The target is ribosomal RNA large subunit methyltransferase H.

Target sequence: MKLLIVAVGQRVPDWAQTACNDYAKRLPPELKLELKAVKTEPRAGKTLASLLAAERGRIEAAIPRGAQVVALDERGTRLTTLALAERLRGWQLVGDTVALLVGGPDGLDPALRQAAHERIRLSDLTLPHALVRVLLIEQLYRAWSLHAGHPYHRE

Starting nanobody, numbered sequentially like the target: QVQLVESGGGLVQAGGTLKLSCAASGSISSLNVLAWYRQAPGKQRELVASINRVGSTLYADSVKGRFTISKDNAENTLYLRMNSLKPEDTAVYYCKAISFDGPDDLEYWGQGTQVTVSS

Modelled complex:
Amino acid sequence: MKLLIVAVGQRVPDWAQTACNDYAKRLPPELKLELKAVKTEPRAGKTLASLLAAERGRIEAAIPRGAQVVALDERGTRLTTLALAERLRGWQLVGDTVALLVGGPDGLDPALRQAAHERIRLSDLTLPHALVRVLLIEQLYRAWSLHAGHPYHRE
Amino acid sequence: QVQLVESGGGLVQAGGTLKLSCAASGSISSLNVLAWYRQAPGKQRELVASINRVGSTLYADSVKGRFTISKDNAENTLYLRMNSLKPEDTAVYYCKAISFDGPDDLEYWGQGTQVTVSS
């Protein structure tokens, strides 16, 4: 199966890019991870609705047909590492590409959140979007390592 | 609050067809995800099929091409048409609905309907 992360924001700090790359390469061949970063919409002179709609258009263009859409959203299901591991197994049973959507500073367009197949929340804490990207990839690897019995970080 | 009631289960021979229904106590047009899950004895509950608010469908690999999920907003009913049934499809089938409208996602489950496929 393919794990596609569609994230708003093409510029991230070097530490975030390094961490994303490090965890992504640890994933097994059966979990192909791809990260597609789309542009943040400039805020000047725009309503929030217009800004989010423009970012939505870029996100939708990056999602392949037939993909299972999972939105990262503060109102989504709170997951433990074990619960995320069970989710990952469920996604593998469907076998379609899973598109994980990470919004920009203003979140995801409501239309994307309403049309998602799932909404998940990695933490109750407010996190910078670069750190969310790193956390998501690390937690996907940790979730896989639990099912694989890999000795990653005391499990 | 949304109440979900499944019907249409029963005993069927392998190769047979069944249609499950899930009647909702309220409008399903506002629900973001409607789904069928199943649980075989000794196994965890697993996704069978889902349909979202815009009509996008997902199927477990084990049922692709055999099962069809659909909904009727006017009748507030979710359906699962199951063709080419196999003994391994034997399970309790559950209807699930998810609403994204509150501060947290709300999940609603039916009580389940038994499907038994004899060889």

Structures and outcomes here were computed rather than measured, with every effect judged from a model's assessment of the predicted interface.

## Variant 1: V54->F and D105->S

In the binder, CDR2's V54 rested against target A115, and CDR3's D105 formed a salt bridge with target R119. With both mutated, computed binding went down, and the starting design remained the running best. The model could not place the variant reliably. Lost charge pairing or an oversized ring could be responsible.

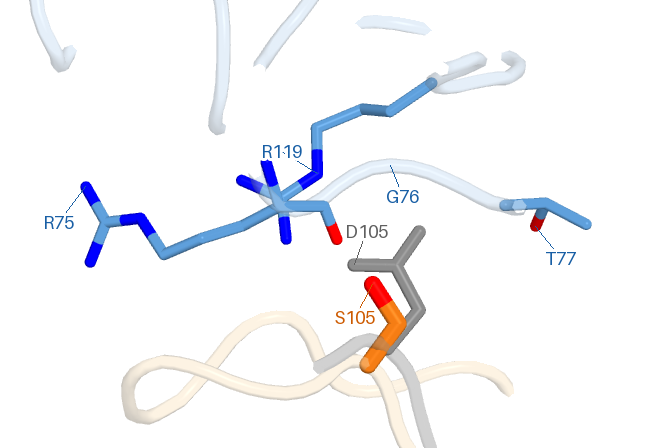
D105->S overlaid on the earlier pose near target R119, with the old side chain gray, the new one orange and target residues blue. Here and below, any dashes link polar atoms that lie close in one sampled model; a bond that most other predictions lack is treated as absent in the text.

## Variant 2: P103->R

P103 in CDR3 only grazed target R75. Arginine came out ahead in the prediction and was carried forward. It formed a salt bridge with target D124 and lay against target R121 despite their like charges. Binder F100 also gained contact with target A116 and E118, and binder G102 made a backbone hydrogen bond to R119, so the benefit may have come from resettling the loop.

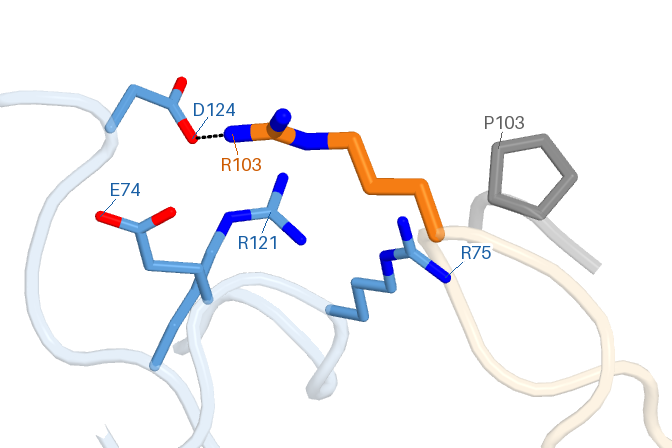
P103->R with target R75, R121 and D124.

## Variant 3: N32->T and D104->N

CDR1's N32 hydrogen-bonded to both the backbone and side chain of target Q114, while CDR3's D104 paired with target R121. The variant fell far behind the running best in the prediction. No dependable pose emerged. Shortening one side chain and neutralizing the other could each have broken a polar contact.

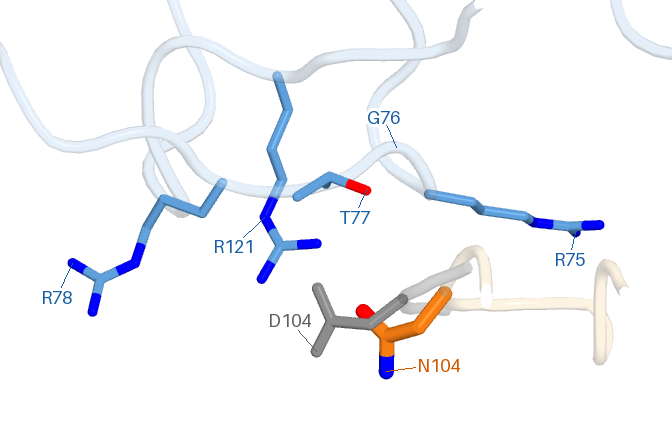
D104->N with target R75, R78 and R121.

## Variant 4: S50->K and N52->R

In CDR2, S50 brushed target H117, while N52 lay against that histidine and hydrogen-bonded to it and to the target's A115 backbone. Computed binding dropped sharply, and both mutations were discarded. The pose was uncertain, but two long, positive side chains may have crowded a space suited to small ones.

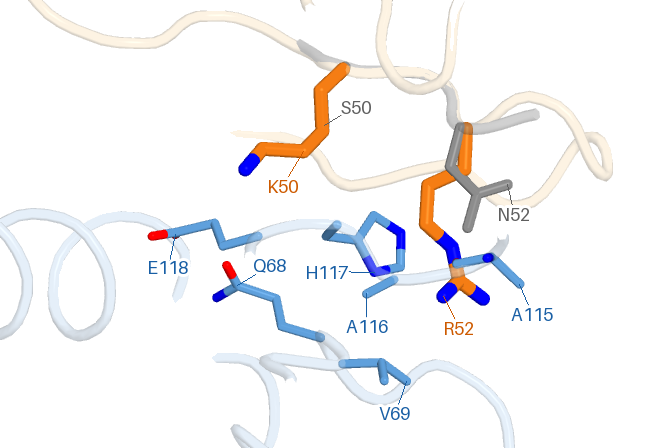
S50->K and N52->R overlaid on the earlier pose near target A115 and H117.

## Variant 5: S56->R and L58->V

CDR2's S56 hydrogen-bonded to target H117, and L58 contacted target Q68 and H117. This pair came out ahead in the prediction and became the running best. R56 reached the backbone of target P64 with a hydrogen bond, while the smaller V58 stayed against Q68. Either the longer reach or the reduced bulk may have helped.

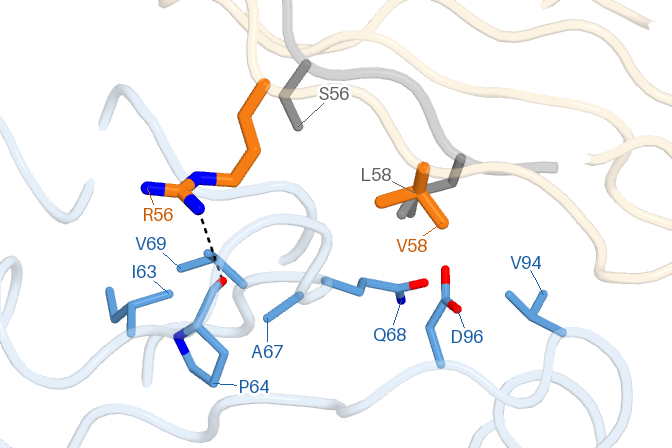
S56->R and L58->V with target P64 and Q68.

## Variant 6: V58->Q

The binder's V58 sat against target Q68. Glutamine lowered computed binding and was not kept. Yet it hydrogen-bonded to Q68 and touched target V94, and the binder's framework gained hydrogen bonds too. These contacts do not explain the decline, though partly burying a polar amide may have cost more than it returned.

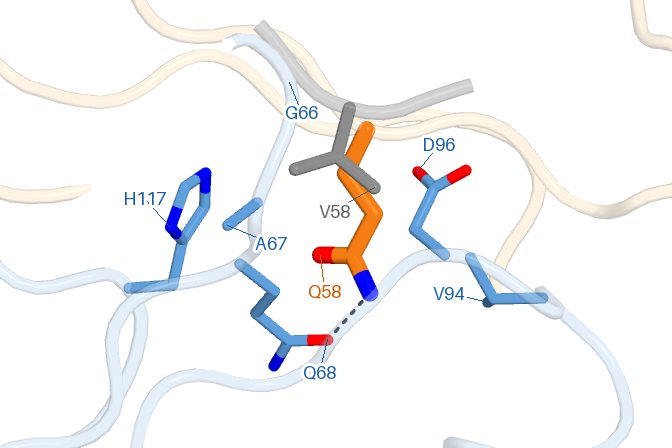
V58->Q with target Q68, V94 and H117.

## Variant 7: F100->Y

CDR3's F100 lay across target Q114, A116, E118 and R119. With tyrosine, computed binding went up, giving a new running best. Y100 kept most of that packing and hydrogen-bonded to the target backbone at A116 and H117, which probably anchored the ring. Framework D61 gained contacts with target V94 and G95, while binder R103 lost its salt bridge and G102 its hydrogen bond.

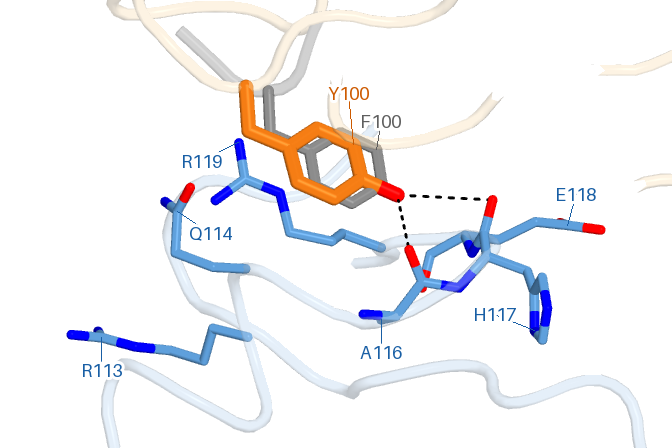
F100->Y with target Q114, A116, H117 and R119.

## Variant 8: R56->N and T57->W

In CDR2, R56 lay against target I63 and H117, bonding to the P64 backbone and, through its own backbone, to H117. T57 scarcely met target G66. The prediction put this variant behind the running best. N56 retained only the backbone bond to H117, W57 found no lasting partner, and binder D61 left target G95. Losing arginine's reach is a plausible cause, though tryptophan may share the blame.

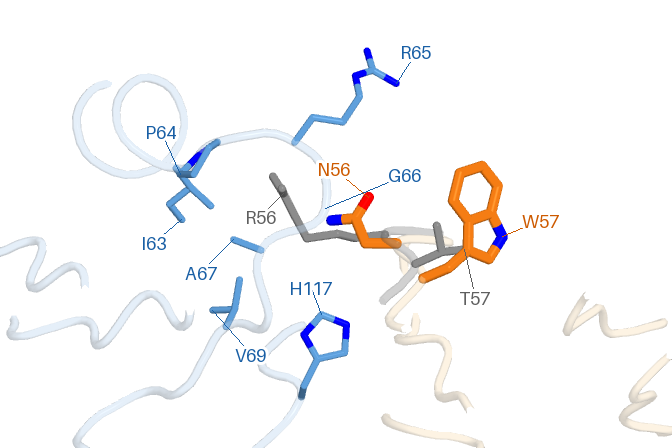
R56->N and T57->W with target I63, P64, G66 and H117.

## Variant 9: R103->M and D105->S

By now the binder's R103 only skimmed target R75, while D105 still paired with target R119. Computed binding fell steeply, leaving the running best unchanged. The model found no trustworthy arrangement. D105->S was shared with variant 1, which casts suspicion on the lost salt bridge without isolating it.

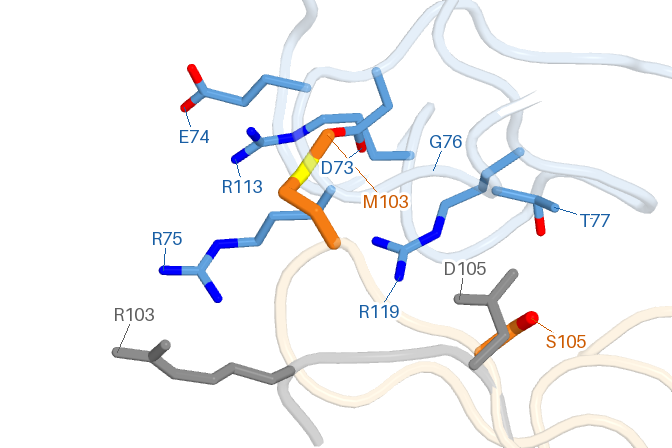
R103->M and D105->S overlaid on the earlier pose near target R75 and R119.

## Variant 10: V54->I

The binder's V54 leaned on target A115. Isoleucine came out about level in the prediction, so valine stayed. I54 made the same contact, suggesting that the small alanine offered little further surface for an extra carbon to cover.

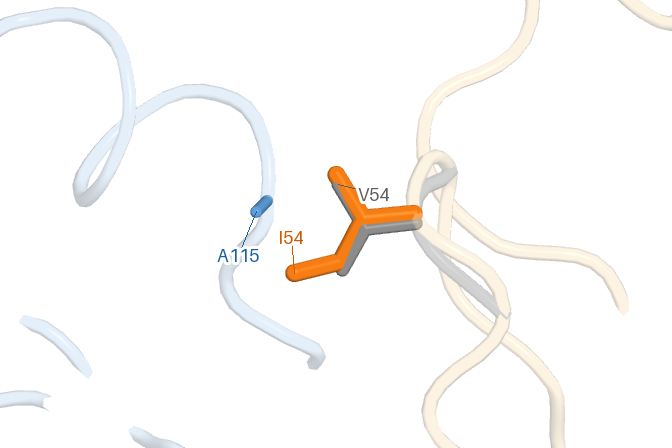
V54->I with target A115.

## Variant 11: V54->D and Y100->F

Binder V54 covered target A115, and Y100 combined ring packing with hydrogen bonds to the target's A116 and H117 backbone. The variant came out far behind in the prediction and was dropped. D54 hardly reached A115, and F100 packed broadly but lacked the hydrogen bonds. Renewed salt bridges from binder R103 and D104 did not compensate. Variant 7 suggests that losing the hydroxyl hurt, and a charge beside the nonpolar alanine probably added to the cost.

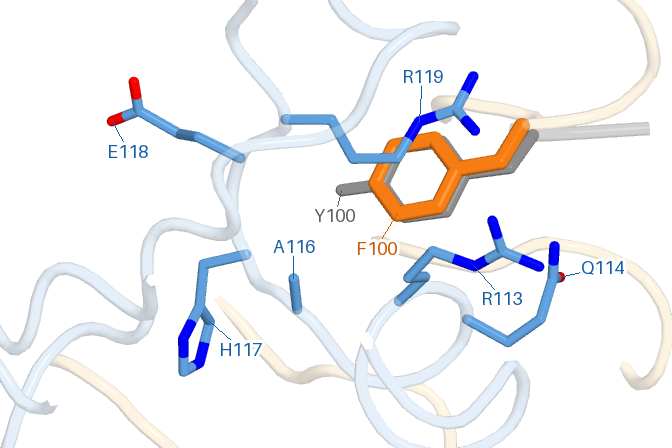
Y100->F with target Q114, A116, H117 and R119.

## Variant 12: Y100->V

The binder's Y100 spanned target Q114, A116 and R119 and bonded to the nearby backbone. Valine sent computed binding far down, so tyrosine was retained. V100 touched only R119, while binder N32 and R56 lost hydrogen bonds to target Q114 and H117, respectively. Valine was apparently too short to fill this site.

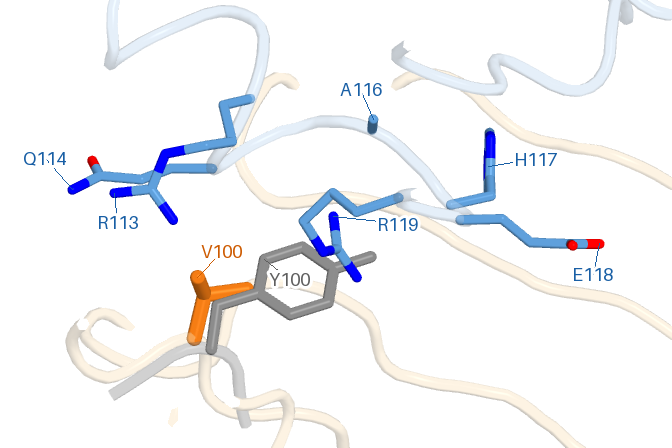
Y100->V with target Q114, A116 and R119.

## Variant 13: S50->G and Y59->D

These CDR2 residues had only glancing contacts, S50 with target H117 and Y59 with target V94. The prediction left the variant far behind the running best. It had no reliable pose, and such faint contacts do not explain the loss. The mutations may have disturbed the nanobody's own structure.

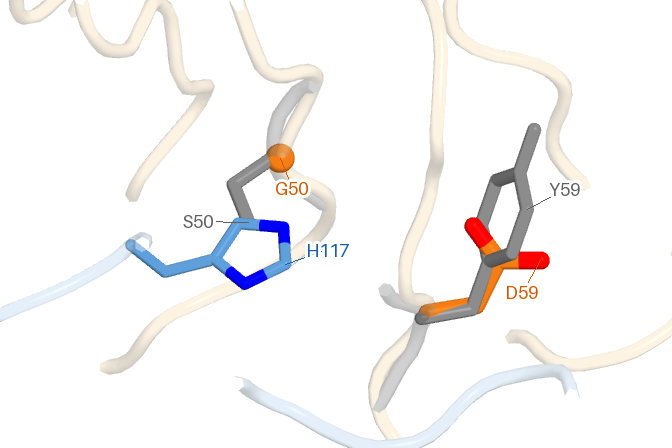
S50->G and Y59->D overlaid on the earlier pose near target H117.

## Variant 14: R53->V and R103->P

CDR2's R53 hydrogen-bonded to target Q114, and CDR3's R103 lightly touched target R75. Computed binding rose, and both mutations entered the running best. V53 settled against target A115, while the restored proline made no persistent contact. Nonpolar packing may have helped, and R103 had perhaps become dispensable once its salt bridge disappeared, but neither mutation was tested alone.

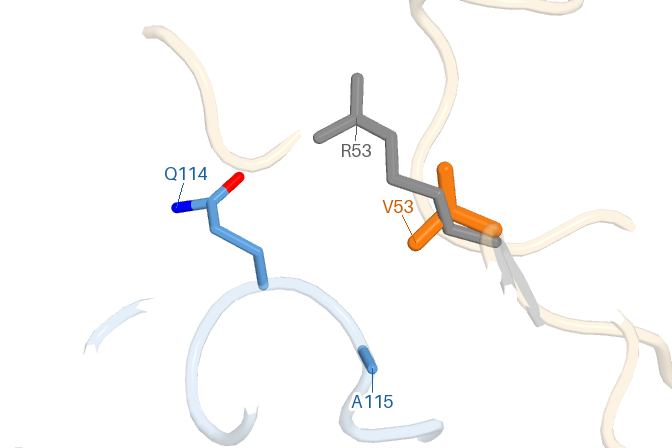
R53->V with target Q114 and A115.

## Variant 15: D105->K

The binder's D105 held its salt bridge to target R119. Lysine came out far behind in the prediction and was rejected. No convincing pose remained, probably because attraction to the arginine had become repulsion. This single mutation fit the declines in both variants carrying serine here.

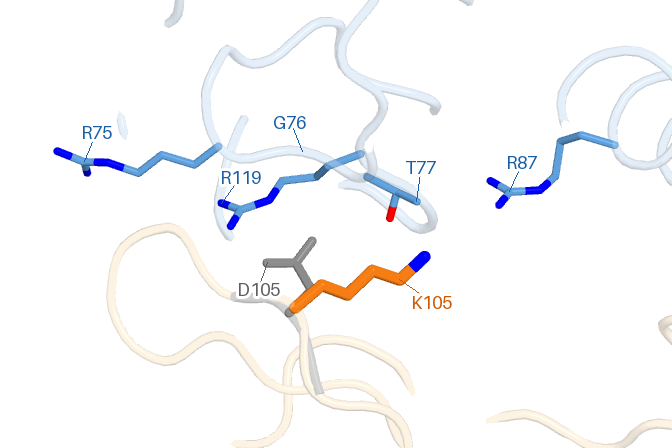
D105->K overlaid on the earlier pose near target R75 and R119.

## Variant 16: N32->S

The binder's N32 gripped target Q114 through hydrogen bonds to its backbone and side chain. Serine caused a large fall in computed binding and was not adopted. S32 kept only the side-chain bond, and binder Y100 lost its packing against target A116. Asparagine's longer amide seems necessary to bridge both partners, consistent with variant 3.

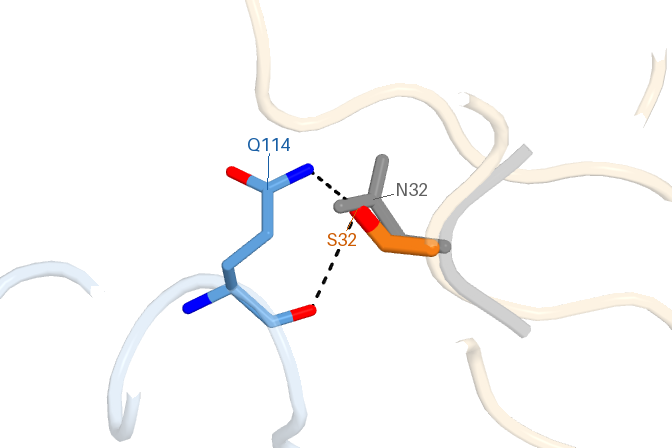
N32->S with target Q114.

## What the target asks of a binder

Variant 14 was the best overall, far ahead of the start in the prediction and with a confidently modelled interface. It carried R53->V, S56->R, L58->V and F100->Y.

Final sequence: QVQLVESGGGLVQAGGTLKLSCAASGSISSLNVLAWYRQAPGKQRELVASINVVGRTVYADSVKGRFTISKDNAENTLYLRMNSLKPEDTAVYYCKAISYDGPDDLEYWGQGTQVTVSS

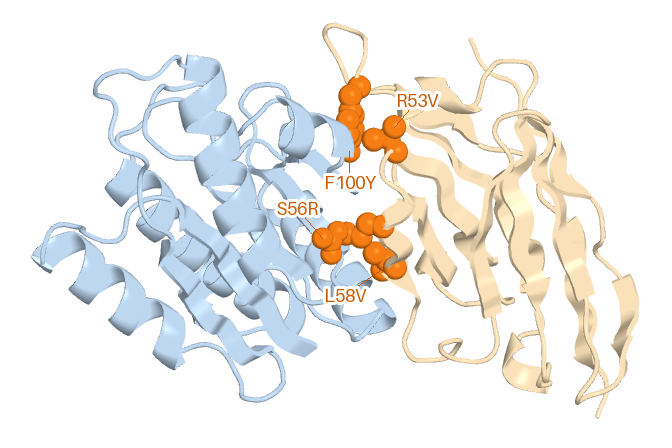
The final complex, with the target pale blue, the binder pale orange and side chains that differ from the start as orange spheres.

The predictions favor a binder that grips the target from Q114 to R119. The clearest preferences are asparagine at binder position 32 for Q114, tyrosine at 100 for packing and backbone hydrogen bonding around A116, and aspartate at 105 opposite R119.

Less directly, they favor N52 and modest nonpolar side chains at 53 and 54 around target A115, arginine at 56 beside H117, and valine at 58 against Q68. Framework L47, D61 and K64 met the target from V94 to D96 but were never varied.

The predictions argue against shortening residues 32 or 100, removing or reversing the charge at 105, and placing glutamine at 58. Paired mutations also caution against long positive side chains at 50 and 52, and a charge or large ring at 54. Additional contacts alone did not guarantee better computed binding.